# Reading an antibody interface with YtxJ, substitution by substitution

The starting design is an antibody Fv set against a helix-and-loop surface of the bacillithiol system redox-active protein YtxJ, from a Hydrogenedentes bacterium. The target shown may be one domain of that protein.

Target: MEELTTPEAAEAFLVRHGDAPVLVFKHSTRCPISAAALRRTEAWLAAKGDDAPPAARVNVVECRAVSNYLSERLGVSHASPQAFLCRSGRPFWHASHGAITGEALDGVETRGIPE

Starting design: VH: QVQLQQSDAELVKPGASVKISCKASGYTFTGFGMHWAKQKPEQGLEWIGYISPKKGTTKYNEKFKGKATLTADKSSSTAYMQLNSLTSEDSAVYFCKRNFFSHWGQGTTLTVSS VL: DIQMTQSPASLSVSVGETVTITCRASENIAGILAWYQQKQGKSPQLLVYAADSLEDGVPSRFSGSGSGTQYSLKINSLQSEDFGSYYCQHFKKKYITFGGGTRLEIK

Co-folded model of the target and the binder:
Amino acid sequence: MEELTTPEAAEAFLVRHGDAPVLVFKHSTRCPISAAALRRTEAWLAAKGDDAPPAARVNVVECRAVSNYLSERLGVSHASPQAFLCRSGRPFWHASHGAITGEALDGVETRGIPE
Amino acid sequence: QVQLQQSDAELVKPGASVKISCKASGYTFTGFGMHWAKQKPEQGLEWIGYISPKKGTTKYNEKFKGKATLTADKSSSTAYMQLNSLTSEDSAVYFCKRNFFSHWGQGTTLTVSS
Amino acid sequence: DIQMTQSPASLSVSVGETVTITCRASENIAGILAWYQQKQGKSPQLLVYAADSLEDGVPSRFSGSGSGTQYSLKINSLQSEDFGSYYCQHFKKKYITFGGGTRLEIK
């Protein structure tokens, strides 16, 4: 999972993959709830293998400028942990805390890929 | 709802080949990879290999290279595993499994008997 | 490749007892570990993933724990429907590694 440490890196990541889905994870380091949600997300990515979307993480305490940028840029109020699935720089799914699950991520992929 | 429907049980003679099918429904077949596993009676699960239906790429457990061949047919949303040169050691239940946790086929029992 | 060592291989217990099954990885797997239950003649069913995340519909008497190379599945107050086989599983890009399994039998 790529680490985003500047707003410029976050913007570049959001647009770099065009219309292909990307995952962005807002992580609170040393928070057990965030660590558990991150593990659930990483388990889902590992299980997807070659089919996994590109994924990036921001450590929200250490990189507050990036966290604030993402809240404004994506139009979603801050939470940590918080996960987004985005395409063309726009979120089409997000969740926070206990709602960040492999089931939720798999459900979006199962239902939301009509092409 | 995601469903993986496997072909019926097979009874075959040593030296023969068999092709087990796994028909997928309820999701975009090319969006997820497919794993195969072997389970001998009263024994554990053993991973055979992986196929990406989108790319056609495969990866095999070294133990099964030359024994198993994985293919996928996008038009029928069906994954296949061919097992060659069968011996009694190949008698087992074989499962297909989509590359996220909860989606397994029902299993196909293969009996190799002289 | 990563090796998964599961113990015990079998266990005889009574309804109402607490059971712990362990799985050791040959290297750090960072909590990328699942637990499955398999009833005789059926396909495996997911209980826990990401070491400690309970799958929807799984009773709360099941719990997973662990980190690094050491992982456990705990069943509190065993019920009659809990007898069967249990497997740990690690997965990495394009491959799966299973533990050897634990057969849980009624005493």

Heavy- and light-chain residues carry the prefixes H: and L:, and target residues carry none. Numbering runs sequentially along each chain and follows no antibody scheme. All structures and binding effects here are computed predictions, not experimental findings.

The light chain lies along the target helix running from R39 to K48. L:D52 forms a salt bridge with R39, L:A50 and L:S53 rest against R40, and L:I32 and L:F91 cover the stretch from E42 to A47. L:Y49 reaches across to G102, while L:E55 and L:D56 sit near E103, which shares their charge.

The heavy chain takes the end of that helix and the following loop, with H:G31, H:G33 and H:N99 hydrogen-bonding to K48 or D51. L:K94 pairs with D50 in the same loop. H:F100 lies between the two helices, and H:R98, H:F32 and H:Y27 meet the second helix at D106, E109 and T110, respectively.

## L:K94Y

L:K94Y, in CDR-L3, is predicted to destabilize the complex severely. The lysine lies against D50 and forms a salt bridge with it, whereas the tyrosine variant has no reliable docked position. Tyrosine can donate a hydrogen bond but brings no positive charge, so the lost ion pair is the likely cause. The starting design remains the current lead.

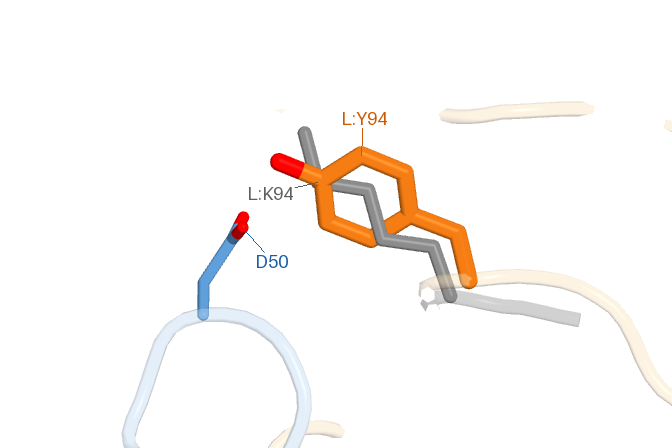
L:K94Y beside D50, overlaid on the earlier design's pose, with the old side chain in gray, the new one in orange and target residues in blue. Dashes in these pictures mark polar contacts in a single prediction; only those that persist from model to model count as bonds in the text.

## L:I32D

With L:I32D in CDR-L1, the prediction is again a large destabilization. The isoleucine packs against E42 and A43; with aspartate, the model cannot place the antibody with confidence. Trading a hydrophobic surface for a carboxylate next to E42 probably costs both packing and electrostatic compatibility. The isoleucine stays.

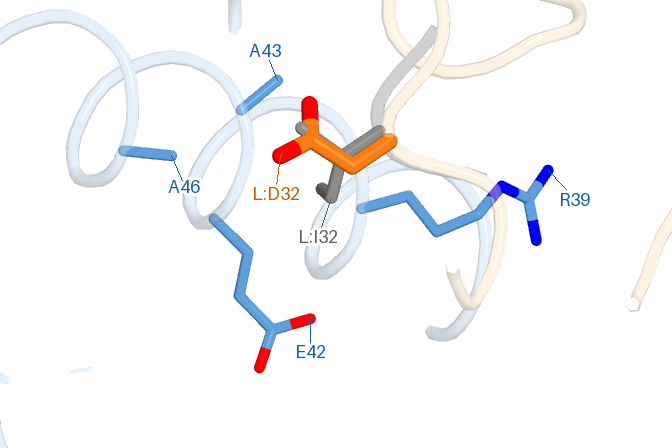
L:I32D superimposed on the earlier pose, with R39, E42, A43 and A46.

## H:K55R

H:K55R, in CDR-H2, leaves predicted stability essentially unchanged. The lysine only grazes D50, while arginine packs against it, hydrogen-bonds to its backbone and forms a salt bridge with D51. Elsewhere, L:F91 loses contact with A46. The new interactions may be offset by that loss or by the cost of ordering a flexible side chain. The substitution is not kept.

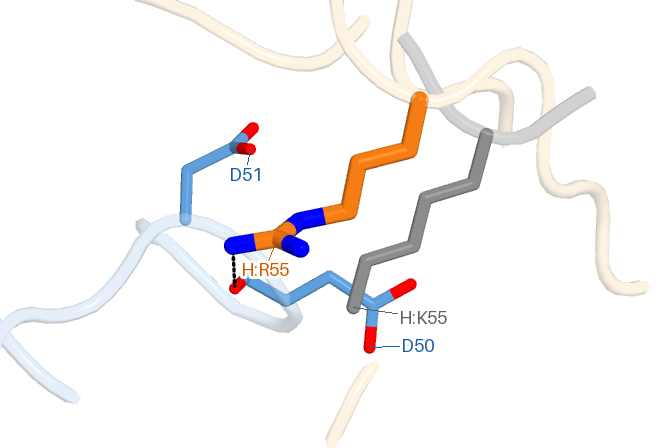
H:K55R next to D50 and D51.

## L:A50S

The CDR-L2 substitution L:A50S is predicted to destabilize the complex sharply. Alanine fits against R39 and R40, and the serine variant yields no dependable pose. That is a large effect for one hydroxyl. The methyl may occupy a snug space against the arginines' aliphatic stems, where a polar group is hard to satisfy. The current lead keeps its alanine.

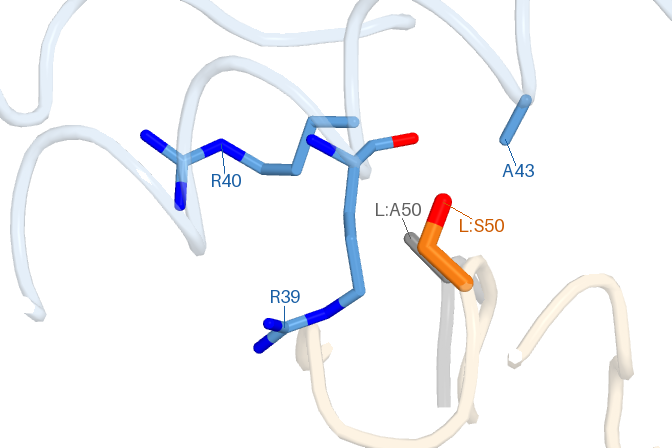
L:A50S placed on the earlier pose, among R39, R40 and A43.

## L:D52F

Further along CDR-L2, L:D52F brings a large predicted loss of stability. The aspartate's salt bridge to R39 cannot form with phenylalanine, and no convincing binding arrangement emerges. Aromatic rings can stack on arginine, but this site appears to prefer the countercharge, so the aspartate is retained.

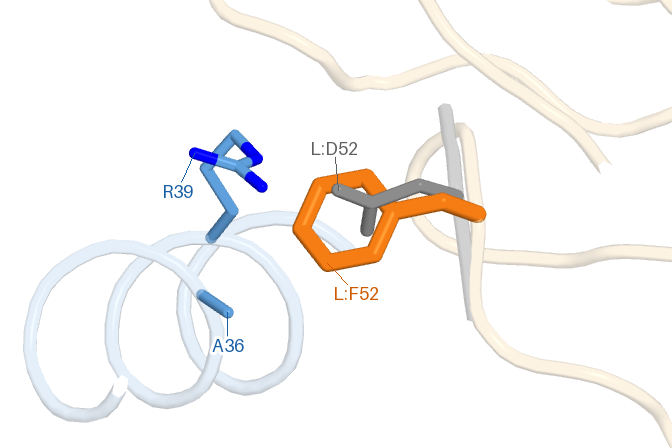
L:D52F overlaid on the earlier pose, near A36 and R39.

## H:G33R

H:G33R, in CDR-H1, is predicted to leave the complex far less stable. The glycine hydrogen-bonds to D51 through its backbone, and with arginine the pose becomes uncertain. Although a positive charge looks attractive beside an acidic loop, a backbone contact requires close approach, and there is probably no room for such a long side chain. The glycine stays.

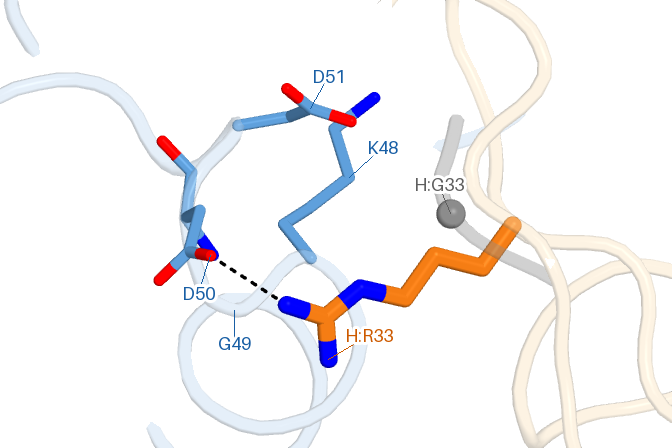
H:G33R beside K48, G49, D50 and D51.

## H:Y50H

For H:Y50H, in CDR-H2, the model predicts strong destabilization. The tyrosine makes only glancing contact with D50 and D51, yet the histidine variant has no well-defined pose. Those light contacts do not explain so large an effect; the ring may also support the surrounding antibody loops. The starting design is still the current lead.

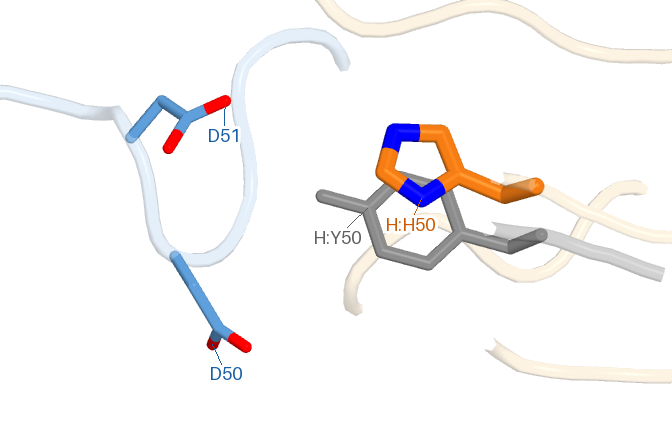
H:Y50H near D50 and D51.

## H:S102K

H:S102K, in CDR-H3, is predicted to stabilize the complex. The serine has no persistent contact with the target, whereas lysine reaches E103 and forms a salt bridge. H:F101 also gains packing on W44, and L:E55 stops packing against E103. A positive charge plausibly helps where the target's glutamate faces the acidic L:E55 and L:D56. This variant becomes the current lead.

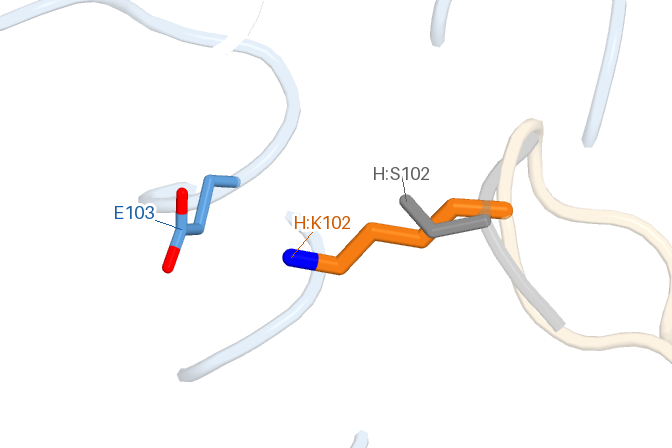
H:S102K with E103.

## L:E55P

Added to that lead, L:E55P at the end of CDR-L2 is predicted to stabilize the complex further. The glutamate places a negative charge near E103, while proline is neutral and only brushes it. L:A50 gains a backbone hydrogen bond to R39, although H:F101 loses W44 and the H:K102 salt bridge to E103 disappears.

A gain despite those losses suggests that relieving the repulsion matters, though proline may also help by stiffening the loop. The current lead now carries H:S102K and L:E55P.

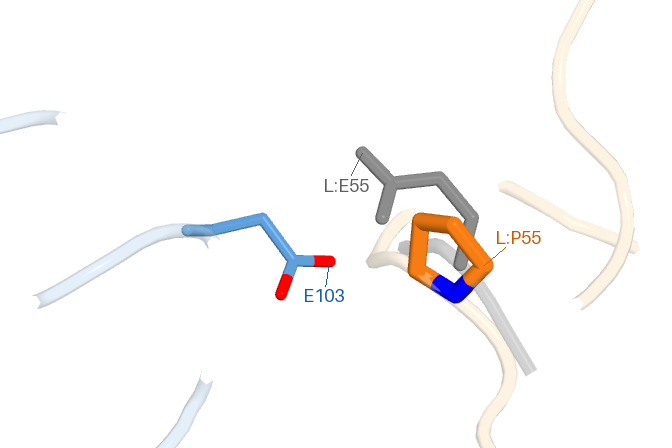
L:E55P with E103.

## L:Y49E

The framework substitution L:Y49E is predicted to destabilize the complex heavily. In the current lead, the tyrosine packs on R40, G102 and E103 and hydrogen-bonds to both E103 and the G102 backbone. Glutamate keeps the backbone bond but gives up the packing and puts a like charge beside E103.

H:K102 regains its salt bridge, but H:Y50 loses a hydrogen bond to D51, L:I32 leaves E42 and L:A50 loses its backbone bond to R39. Removing a ring that spans both helices, while adding repulsion, seems to unsettle the wider interface. The tyrosine is retained.

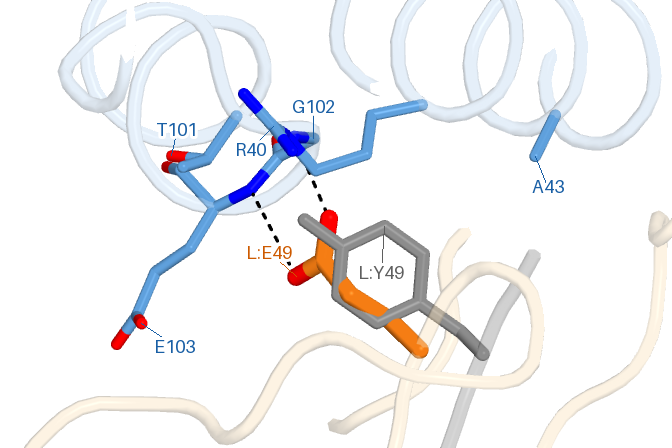
L:Y49E among R40, A43, T101, G102 and E103.

## H:F100K

A large predicted destabilization follows H:F100K in CDR-H3. The phenylalanine packs on W44, A47, G102 and D106, while lysine contacts only D106, with which it forms a salt bridge. H:N99 gains a hydrogen bond to the A47 backbone, but H:R98 loses its own bridge to D106, and H:Y27 and H:F32 both come off T110.

The lysine therefore takes over an existing ion pair without adding one, and its charge probably suits the largely nonpolar groove poorly. It is not carried forward.

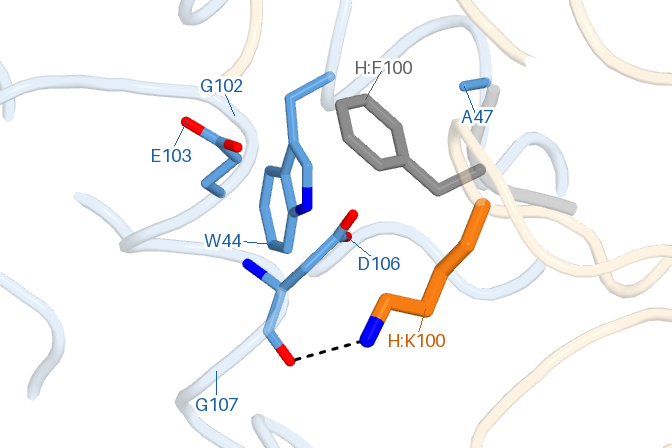
H:F100K with W44, A47, G102, E103, D106 and G107.

## L:I32F

L:I32F has no appreciable effect on predicted stability. Phenylalanine preserves the packing on E42 and A43 and extends it to A46. H:K55 gains contact with D50 and L:F91 with A43, but L:A50 loses its hold on R39 and R40, so gains and losses may cancel. Taken with the aspartate variant, this suggests that hydrophobic character matters more here than exact shape. The current lead keeps isoleucine.

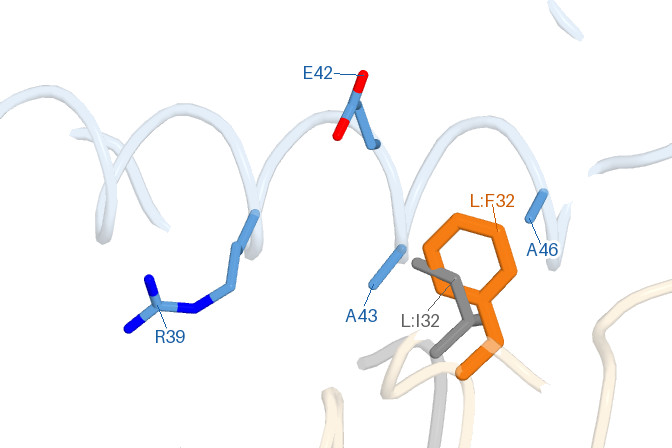
L:I32F against R39, E42, A43 and A46.

## H:N99H

In CDR-H3, H:N99H is predicted to destabilize the complex substantially. Asparagine packs on K48 and hydrogen-bonds to D51. Histidine instead packs on A47 and bonds to the backbones of A46 and A47. H:F32 trades T110 for D106 and H:K55 gains contact with D50, while the hydrogen bonds from H:Y50 to D51 and H:R98 to T110 are lost.

D51 thus loses two partners, which suggests that the compact amide holds together a network the ring cannot reproduce. The asparagine stays.

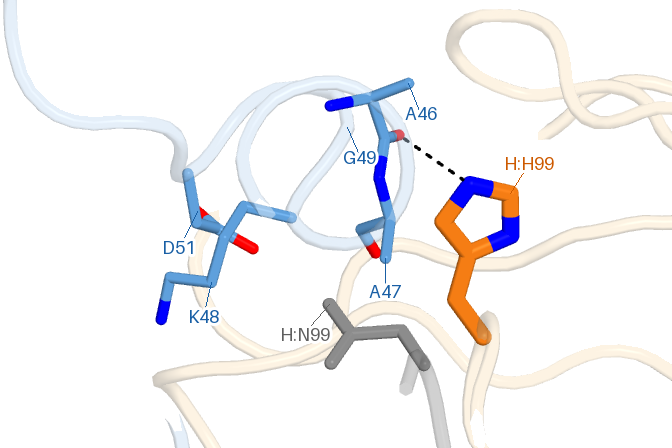
H:N99H with A46, A47, K48, G49 and D51.

## H:G31N and H:F100A

Together, H:G31N in CDR-H1 and H:F100A in CDR-H3 are predicted to stabilize the complex. H:N31 keeps the glycine's backbone hydrogen bond to K48 and adds a bond to the E109 backbone. H:A100 gives up the ring's packing on W44, A47, G102 and D106 but forms a main-chain hydrogen bond with A47. The neighboring H:F101 now packs on W44, while H:R98 loses its salt bridge to D106.

Alanine may let the loop settle closer, with H:F101 supplying the aromatic surface, a compensation not seen with lysine. Neither substitution is tested alone, so the credit cannot be divided. Both enter the current lead.

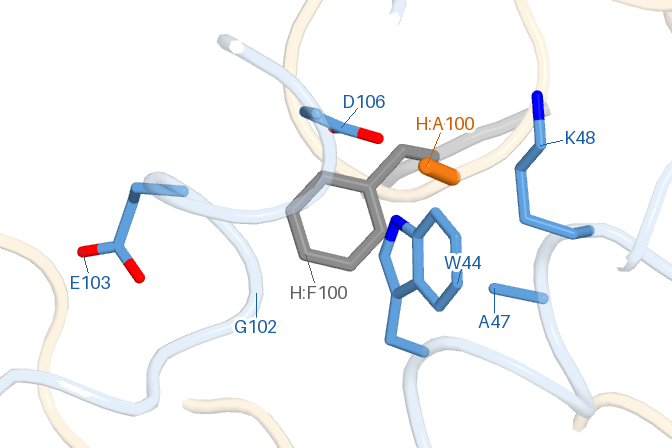
H:F100A with W44, A47, K48, G102, E103 and D106.

## L:F91W

Predicted stability holds about level with L:F91W in CDR-L3. Both rings pack on A46 and A47, and the larger indole finds no additional partner. This flat alanine patch seems to accept either aromatic, and the current lead keeps phenylalanine.

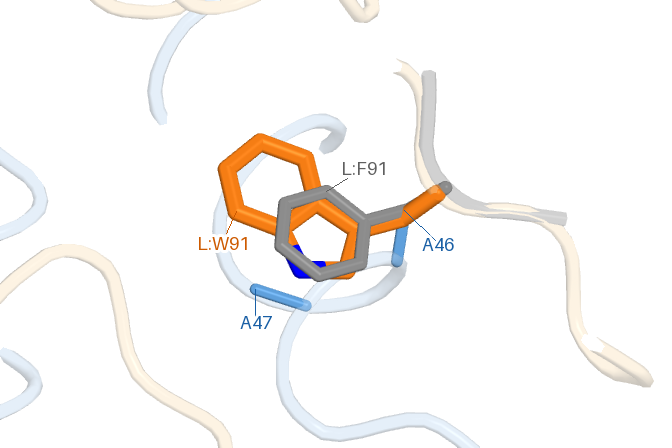
L:F91W over A46 and A47.

## L:A50L

L:A50L is predicted to cost the complex much of its stability. Alanine still nestles against R39 and R40 in the current lead, but the leucine variant cannot be docked with confidence. Since polar serine and nonpolar leucine both fare badly, the simplest inference is a space with little room beyond a methyl group. The alanine is retained.

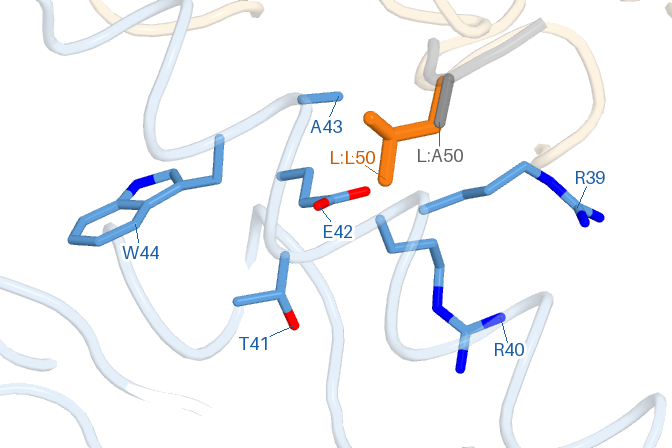
L:A50L superimposed on the earlier pose, beside the target stretch from R39 to W44.

## H:F32M and L:Y49P

Combining H:F32M in CDR-H1 with the framework substitution L:Y49P is predicted to destabilize the complex greatly. In the current lead, H:F32 packs on K48, E109 and T110, while L:Y49 packs on R40 and G102 and hydrogen-bonds to E103 and the G102 backbone. The double variant has no trustworthy pose.

Two rings that bridge the helices are removed at once, and proline may also distort the framework. Either substitution could be responsible, and neither is kept.

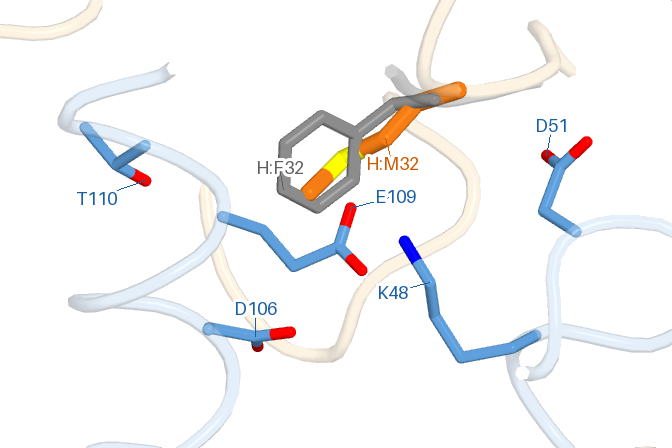
H:F32M with K48, D51, D106, E109 and T110.

## The resulting design

The best design overall carries H:G31N, H:F100A, H:S102K and L:E55P. It is predicted to form a far more stable complex than the starting design, and its interface is modelled with confidence.

Final design: VH: QVQLQQSDAELVKPGASVKISCKASGYTFTNFGMHWAKQKPEQGLEWIGYISPKKGTTKYNEKFKGKATLTADKSSSTAYMQLNSLTSEDSAVYFCKRNAFKHWGQGTTLTVSS VL: DIQMTQSPASLSVSVGETVTITCRASENIAGILAWYQQKQGKSPQLLVYAADSLPDGVPSRFSGSGSGTQYSLKINSLQSEDFGSYYCQHFKKKYITFGGGTRLEIK

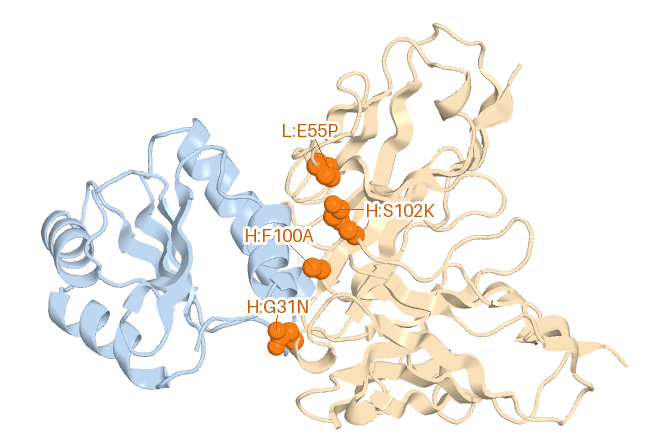
The whole final complex, with the target in pale blue, the binder in pale orange and the side chains that differ from the start as orange spheres.

## What this target wants from a binder

The predictions favor countercharges at the two ends of the first helix: L:D52 for R39, and L:K94 for D50 in the loop beyond. Between them, they favor a small methyl at L:A50 and hydrophobic side chains at L:I32 and L:F91, where larger rings are tolerated without benefit. Around D51, they favor glycine at H:G33, tyrosine at H:Y50 and the compact amide of H:N99.

Aromatics span the two helices in the preferred model. L:Y49 links R40 to G102 and E103, H:F32 links K48 to E109 and T110, and H:F101 lies on A43, W44, A47 and G102, with H:A100 and H:N31 favored as a pair. Near E103, the predictions prefer neutral L:P55 and positive H:K102, although the lysine's salt bridge does not persist. L:D56 remains close to E103, and changing it is untested.

The predictions argue against new acidic side chains beside E42 or E103, extra bulk at L:A50 or H:G33, and lysine in the groove at H:A100. A new salt bridge alone is no assurance of a predicted gain, particularly when it displaces existing contacts.